# Designing a nanobody against an Activator of Hsp90 ATPase homologue-like protein

The target is an Activator of Hsp90 ATPase homologue 1/2-like C-terminal domain-containing protein from Alphaproteobacteria.

Target sequence: MSERIEQEEIINASAADIYAALTQADIFREMTGPPAEISADEGGEFSLFGGFITGRNIELVSGVRLVQAWRSKSWDEGVYSVVLFTFEEADGKTLVKLVHTGFPVDQKPHLEEGWHKNYWSNLSQKFG

Starting nanobody, numbered sequentially along its chain: EVQLVESGGGLVQPGGSLRLSCAASGVTSSNGIMGWFRQAPGKGREFVATHTRRGSDERTNYADSVKGRFTISRDNAGNSVYLQMNSLRAEDTAVYYCLFVAFDYVRPRDDQIYWGQGTQVTVSS

Co-folded model of the target and the binder:
């Protein structure tokens, strides 16, 4: 089996608001800073962090689950991984879980740090 | 433990057809995403097609490069997925990996991602 990353954070917002921040380009760009383009349809392409992260949305169930074919531009051409976000809302807060697998094995430490630095930190600052 | 076994790969001439199969075992529910990624020599995995089942709701998704040529389908039990590949081209040459994203409707955080071992497709004259 490929290496995998599993992370989770409790974010002080509704599942719907967090989901919107991850799937709507204007919200993602405002939250993170660099340019973002997102087609929020199944099969829609995205380009995040000024094009450093690109991919395609595979499954979009608002406030429940988001599945992406996801890659760093630094990876060899055509290399993609699979990212799964799930959302469980309780008491005005949401447990957001990430499962990431299929990435180049040597990338694991960089990706683990990157998820914290570039995703969780921004979500917490936006909603916290 | 969930295991995915692909089959149906082989050597075919350009313009030909192949049908890939992927059988899942060790699953407790047929709901979720089943699909295909492919990896050409020296390259990473490319998205090809997915079939999502959520109860009676079923949806398919295709990469632009394969639309109109490839068709994904899933058996009634939902434990097997198929990829009918028509009008094959040299650039379709790759190892094709089965993907299964298993949904847990009681606790979505228990959703899991599984990959198969791959089946080789070679399109060459």
């Amino acid at each position: 089996m490929s290496e995998r990353i599993e992370q989770e954070e409790i974010i002080n917002a509704s599942a719907a608001d967090i989901y919107a921040a991850l799937t709507q380009a204007d919200i993602f760009r405002e939250m993170t800073g660099p340019p973002a383009e997102i087609s929020a349809d199944e099969g829609g392409e995205f380009s995040l962090f000024g094009g450093f992260i690109t991919g395609r949305n595979i499954e979009l169930v608002s406030g429940v689950r988001l599945v992406q074919a996801w890659r760093s531009k630094s990876w060899d051409e055509g290399v993609y991984s699979v990212v799964l976000f799930t959302f469980e809302e309780a008491d005005g807060k949401t447990l957001v879980k990430l499962v990431h697998t299929g990435f180049p094995v040597d990338q694991k430490p960089h990706l683990e740090e990157g998820w914290h630095k570039n995703y969780w930190s921004n979500l917490s600052q936006k909603f916290g | 433990e969930v295991q995915l076994v692909e089959s149906g790969g082989g050597l075919v001439q350009p313009g030909g057809s192949l049908r890939l199969s992927c059988a899942a075992s060790g699953v407790t529910s047929s709901n979720g995403i089943m699909g295909w990624f492919r990896q050409a020599p020296g390259k990473g995995r490319e998205f090809v097609a997915t079939h999502t089942r959520r109860g009676s709701d079923e949806r398919t998704n295709y990469a632009d490069s394969v639309k109109g040529r490839f068709t994904i389908s899933r058996d009634n039990a939902g434990n097997s997925v198929y990829l009918q590949m028509n009008s094959l081209r040299a650039e379709d040459t790759a190892v094709y990996y089965c993907l299964f994203v298993a949904f847990d409707y009681v606790r979505p955080r228990d959703d899991q991602i599984y990959w198969g071992q791959g089946t080789q497709v070679t399109v060459s004259s």

All structures and outcomes here come from computational prediction of the interface, not from measurement.

1. Consider the nanobody replacements R109I in CDR3 and Y114L. Do they raise, lower or preserve predicted binding? They lower it. In the starting design, our first incumbent, Arg109 forms a salt bridge with the target's Glu88 and a backbone hydrogen bond to its Lys97, while Tyr114 has no steady contact. Isoleucine cannot form that bridge, but the variant cannot be placed reliably on the target, so the cause is uncertain.

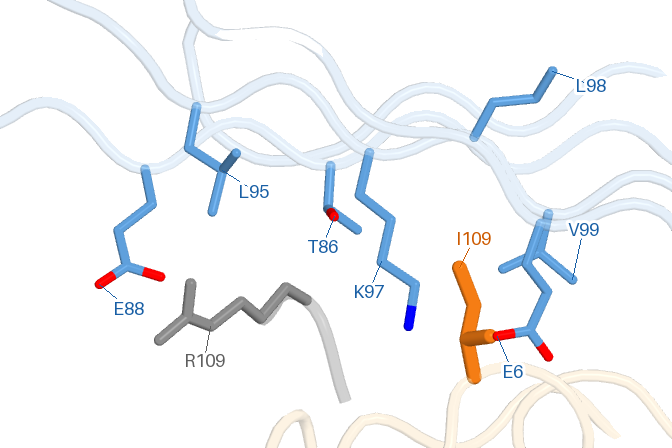
R109I near the target's Glu88 and Lys97, with the variant laid onto the earlier pose, the old side chain gray, the new one orange and target residues blue. Only one of the repeated predictions is pictured each time, with dashes for its possible hydrogen bonds; the text follows the consensus of the predictions, so the two can differ.

2. Are A102T and R109A, both in CDR3, tolerated without loss of predicted affinity? No, some is lost. The nanobody's Ala102 has no lasting contact to give up, while alanine at 109 removes the charge that pairs with the target's Glu88. Again no trustworthy pose emerges, and neither replacement can be singled out.

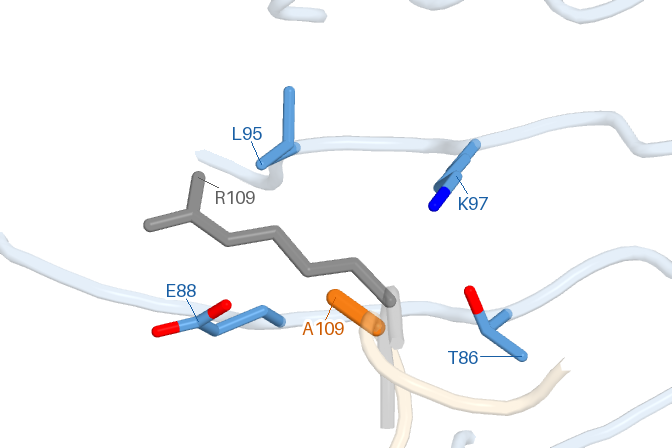
R109A beside the target's Thr86, Glu88, Leu95 and Lys97.

3. Might F103Y make the nanobody a weaker binder in the model? Not weaker, just about equivalent. Phe103, in CDR3, lies against the target's Glu59 and Arg65. Tyrosine keeps both contacts and adds a hydrogen bond to Glu59, perhaps worth little because water competes for the same groups. The starting design remains the incumbent.

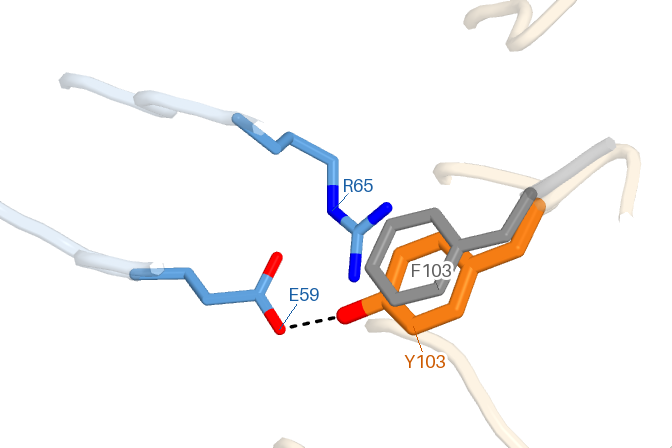
F103Y with the target's Glu59 and Arg65.

4. Consider I33V in CDR1 with R109K. Does predicted binding rise, fall or hold? It holds. The shorter Val33 still touches the target's Ile58 but no longer its Val67, and Lys109, though positive, keeps none of arginine's contacts. The nanobody's Thr52 and Val101 now meet the target's Glu59 and Val67, which may offset these and other losses. The incumbent stays.

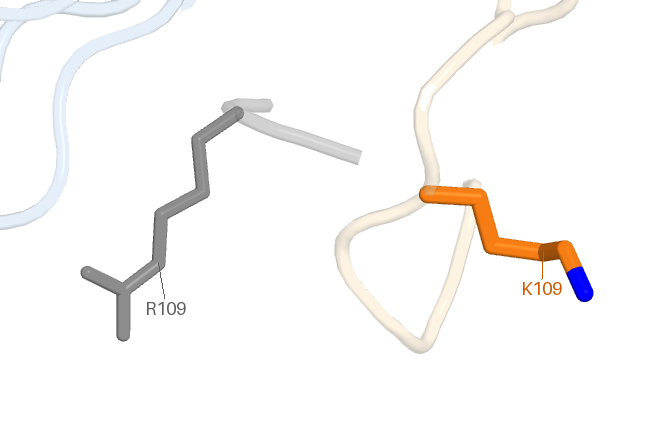
R109K, with the old binder laid onto the new pose and no target residue close enough to draw.

5. Is I33V tolerated alongside A102T? Yes, and predicted affinity improves greatly. Val33 rests on the target's Ile58 and Val67, as isoleucine does, and also on its Glu59. Thr102 makes a backbone hydrogen bond to the target's Arg65 that alanine lacks. The nanobody's Thr52 and Val101 gain packing, while its Arg59 loses a salt bridge to the target's Glu42. The pair may seat the loops better against these strands, though neither replacement is tested alone. This variant becomes the incumbent.

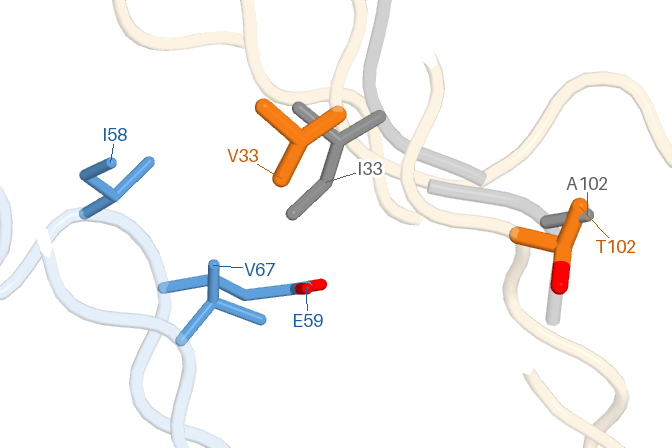
I33V and A102T with the target's Ile58, Glu59 and Val67.

6. Would D110N, in CDR3, be expected to weaken binding? Yes, it gives a weaker binder. Neither aspartate nor asparagine steadily touches the target, so the effect is probably indirect. The nanobody's Thr102 loses its hydrogen bond to the target's Arg65, and its Phe103 leaves the target's Val61 and Val64. Some earlier contacts return but apparently do not compensate, and the incumbent stands.

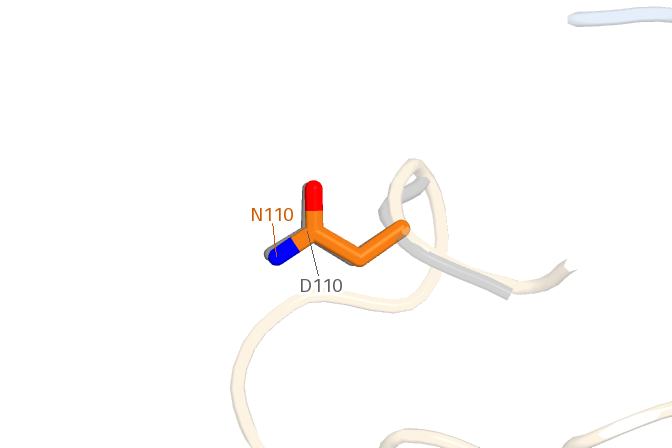
D110N, with no target residue near enough to be shown.

7. Consider D111G, next along CDR3. Does it raise, lower or preserve modelled binding? It raises it. Asp111 forms a salt bridge with the target's Arg65, whereas glycine only grazes its Leu84. Meanwhile the nanobody's Pro108 moves from the target's Thr86 to its Val64, and framework Asn61 settles on the target's Ile58. Glycine's small size and backbone freedom may help the loop fit, outweighing the lost charge pair. The new incumbent carries I33V, A102T and D111G.

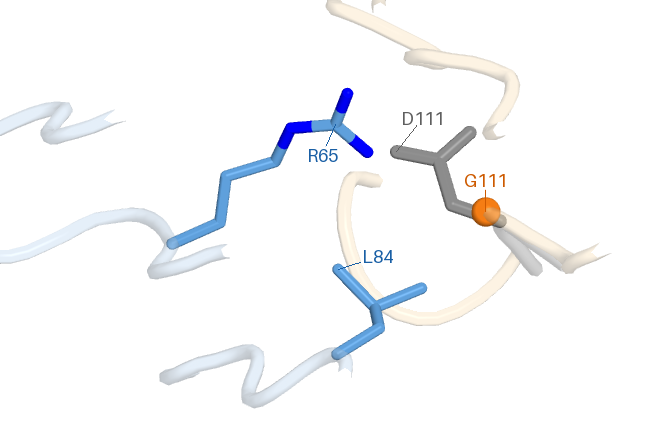
D111G with the target's Arg65 and Leu84.

8. Are T52I in CDR2 and L99V in CDR3 tolerated without loss of computed affinity? Yes, it is essentially unchanged. Thr52 lies on the target's Glu59, and isoleucine extends that contact to its Glu42 and Ile58. Valine, however, scarcely reaches the target's Val82, on which Leu99 packs. Gain and loss may cancel, and neither replacement is kept.

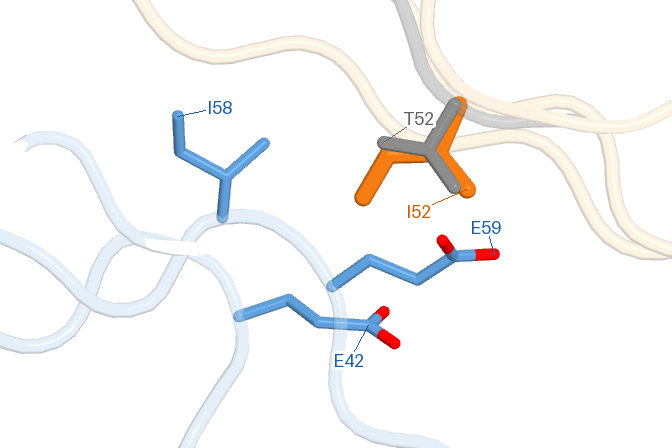
T52I with the target's Glu42, Ile58 and Glu59.

9. Might P108E with G111R make a weaker predicted binder? Yes, much weaker. The nanobody's Pro108 sits on the target's Val64 and Gly111 brushes its Leu84, but neither new side chain finds a steady partner. Framework Asn61 and Tyr62 also lose their hold on the target's Ile58 and Arg56. Exchanging proline and glycine for long, charged residues plausibly reshapes CDR3. The incumbent stays.

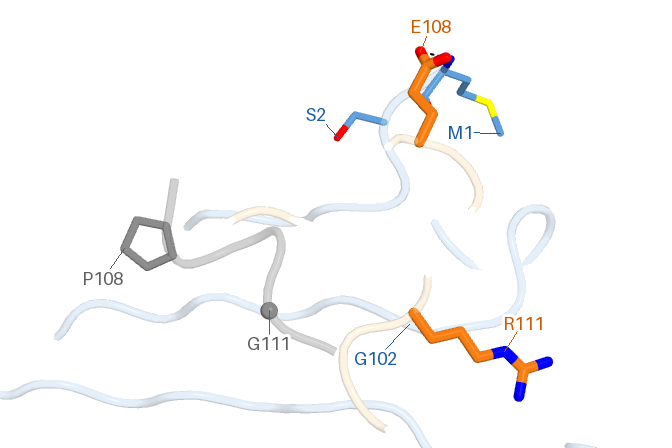
G111R and P108E, with the old binder laid onto the new pose and the target's Met1, Ser2 and Gly102 drawn.

10. Consider T50Y in CDR2 with T102L. Does predicted binding rise, fall or hold? It falls sharply. Tyr50 still touches the target's Ile58, and Leu102 retains the backbone hydrogen bond to its Arg65. Yet the nanobody's Thr52, Asn61 and Tyr62 lose contacts along the target's Arg56 to Glu59 stretch. Added bulk may pry these surfaces apart, though either replacement could be responsible. Both are dropped.

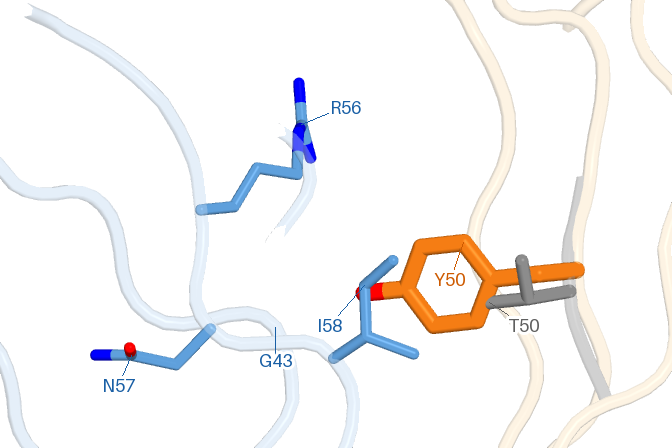
T50Y with the target's Gly43, Arg56, Asn57 and Ile58.

11. Is R59D, in CDR2, tolerated together with R109P? No, much of the predicted affinity is lost. The nanobody's Arg59 lies against the target's Glu42, so aspartate brings like charges together. Pro109 touches the target's Lys97 but gives up arginine's backbone hydrogen bond there, its Glu88 salt bridge and its Leu95 packing. Repulsion and a constrained backbone may both contribute. The incumbent is unchanged.

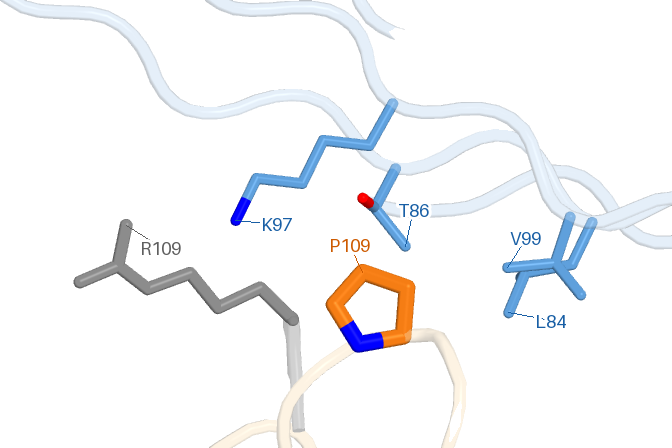
R109P near the target's Leu84, Thr86, Lys97 and Val99, with the old binder laid onto the new pose.

12. Would R109I with G111L be expected to weaken binding? Yes, considerably. Ile109 packs on the target's Lys97 but loses arginine's other interactions. Leu111, for all its size, touches the target's Leu84 as faintly as glycine does. The loop may thus sacrifice flexibility without gaining useful hydrophobic contact, and the pair is set aside.

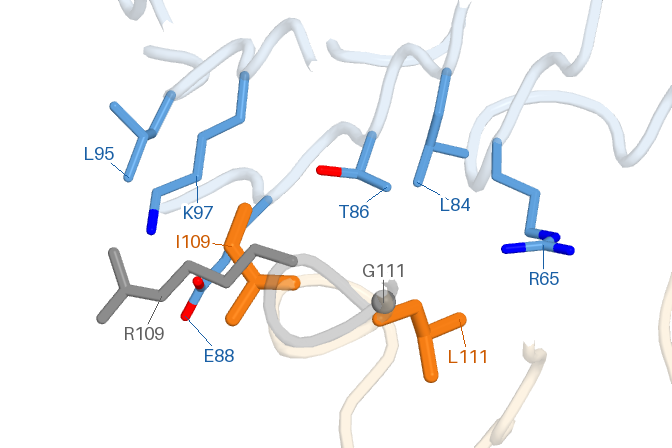
R109I and G111L with the target's Arg65, Leu84, Glu88 and Lys97.

13. Consider R109K on its own. Does it raise, lower or preserve predicted binding? It preserves it. Lysine still lies against the target's Glu88 and keeps the backbone hydrogen bond to its Lys97, but the salt bridge and the Leu95 contact disappear. Those interactions therefore seem dispensable here. The incumbent retains arginine.

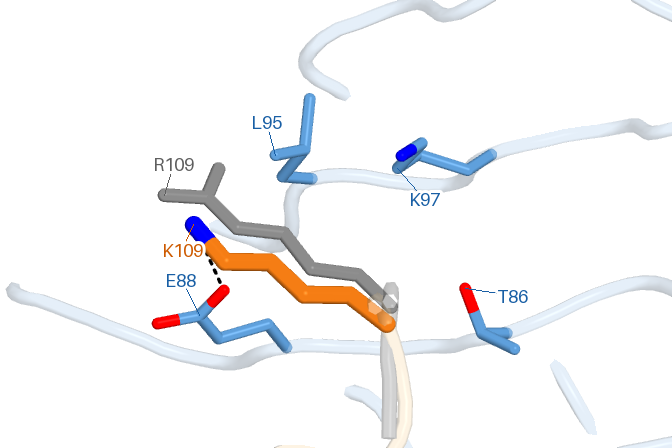
R109K with the target's Thr86, Glu88, Leu95 and Lys97.

14. Are V101I and G111D, both in CDR3, tolerated in the model? No, predicted affinity drops steeply. Val101 nestles against the target's Val67 and Leu84 and makes a backbone hydrogen bond to its Arg65. Isoleucine might crowd that spot, and G111D reverses a favorable replacement. With no dependable pose for the variant, these explanations remain guesses. The incumbent stays.

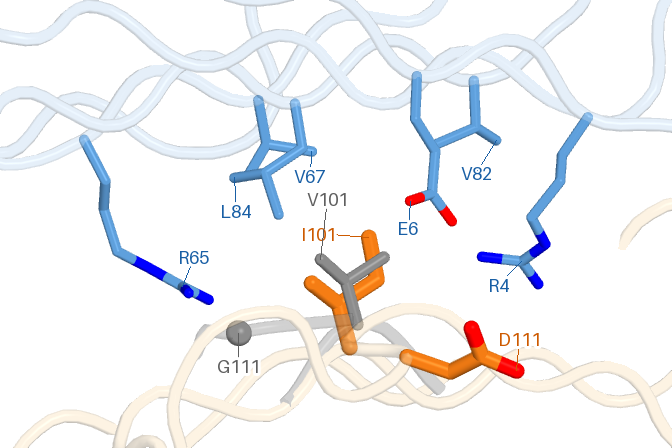
V101I and G111D with the target's Arg65, Val67, Val82 and Leu84.

15. Might N31D in CDR1 with R109A make a weaker predicted binder? Not weaker; stronger, in fact. Position 31 has no steady target contact before or after. Ala109 keeps only a touch on the target's Glu88, but the nanobody's Arg107 takes over the salt bridge, despite also approaching the target's positive Lys97. Alanine may make room for this exchange, though the credit cannot be separated from N31D. R109A fared differently in variant 2, with another partner and background. This variant becomes the incumbent.

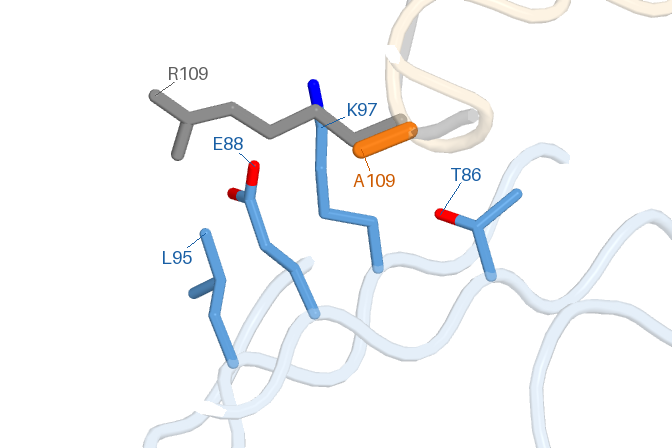
R109A with the target's Thr86, Glu88, Leu95 and Lys97.

The best design overall carries N31D, I33V, A102T, R109A and D111G. It is predicted to bind far better than the starting nanobody, with a confidently modelled interface.

Final sequence: EVQLVESGGGLVQPGGSLRLSCAASGVTSSDGVMGWFRQAPGKGREFVATHTRRGSDERTNYADSVKGRFTISRDNAGNSVYLQMNSLRAEDTAVYYCLFVTFDYVRPADGQIYWGQGTQVTVSS

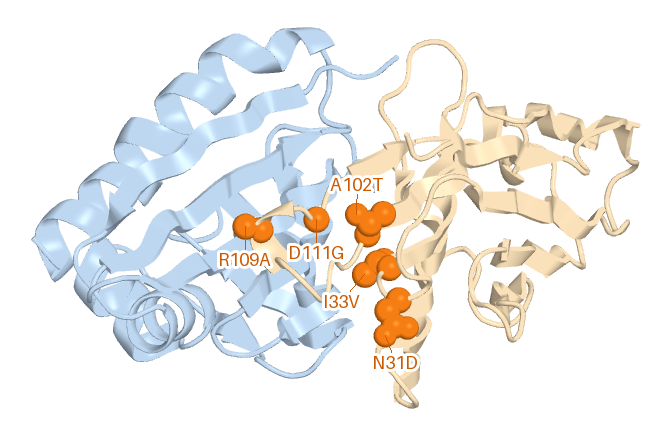
The final complex, with the target pale blue, the binder pale orange and side chains that differ from the start as orange spheres.

What does this target want from a binder? The predictions favor hydrophobic cover for its strands. The nanobody's Phe37, Phe47, Leu99, Ile113 and Trp115 together cover the target's Tyr80, Val82, Leu84, Val99 and Thr101, although most of these positions go unvaried. Compact side chains appear to suit nanobody positions 33, 50 and 101, around the target's Ile58 and Val67. Backbone hydrogen bonds run from the nanobody's Val101 and Thr102 to the target's Arg65, and from its framework to the target's Arg56, Gly78 and Tyr80.

The predictions also favor positive partners for the target's acidic residues: the nanobody's Arg54 for Glu42 and Glu59, and its Arg107 for Glu88, with alanine sufficing at 109. In CDR3, glycine at 111 and aspartate at 110 have the clearest support, each from a single replacement. On the weaker evidence of paired replacements, the predictions favor keeping Pro108 and avoiding bulk at 50, 101, 102 and 111, isoleucine or proline at 109, and negative charge facing the target's Glu42.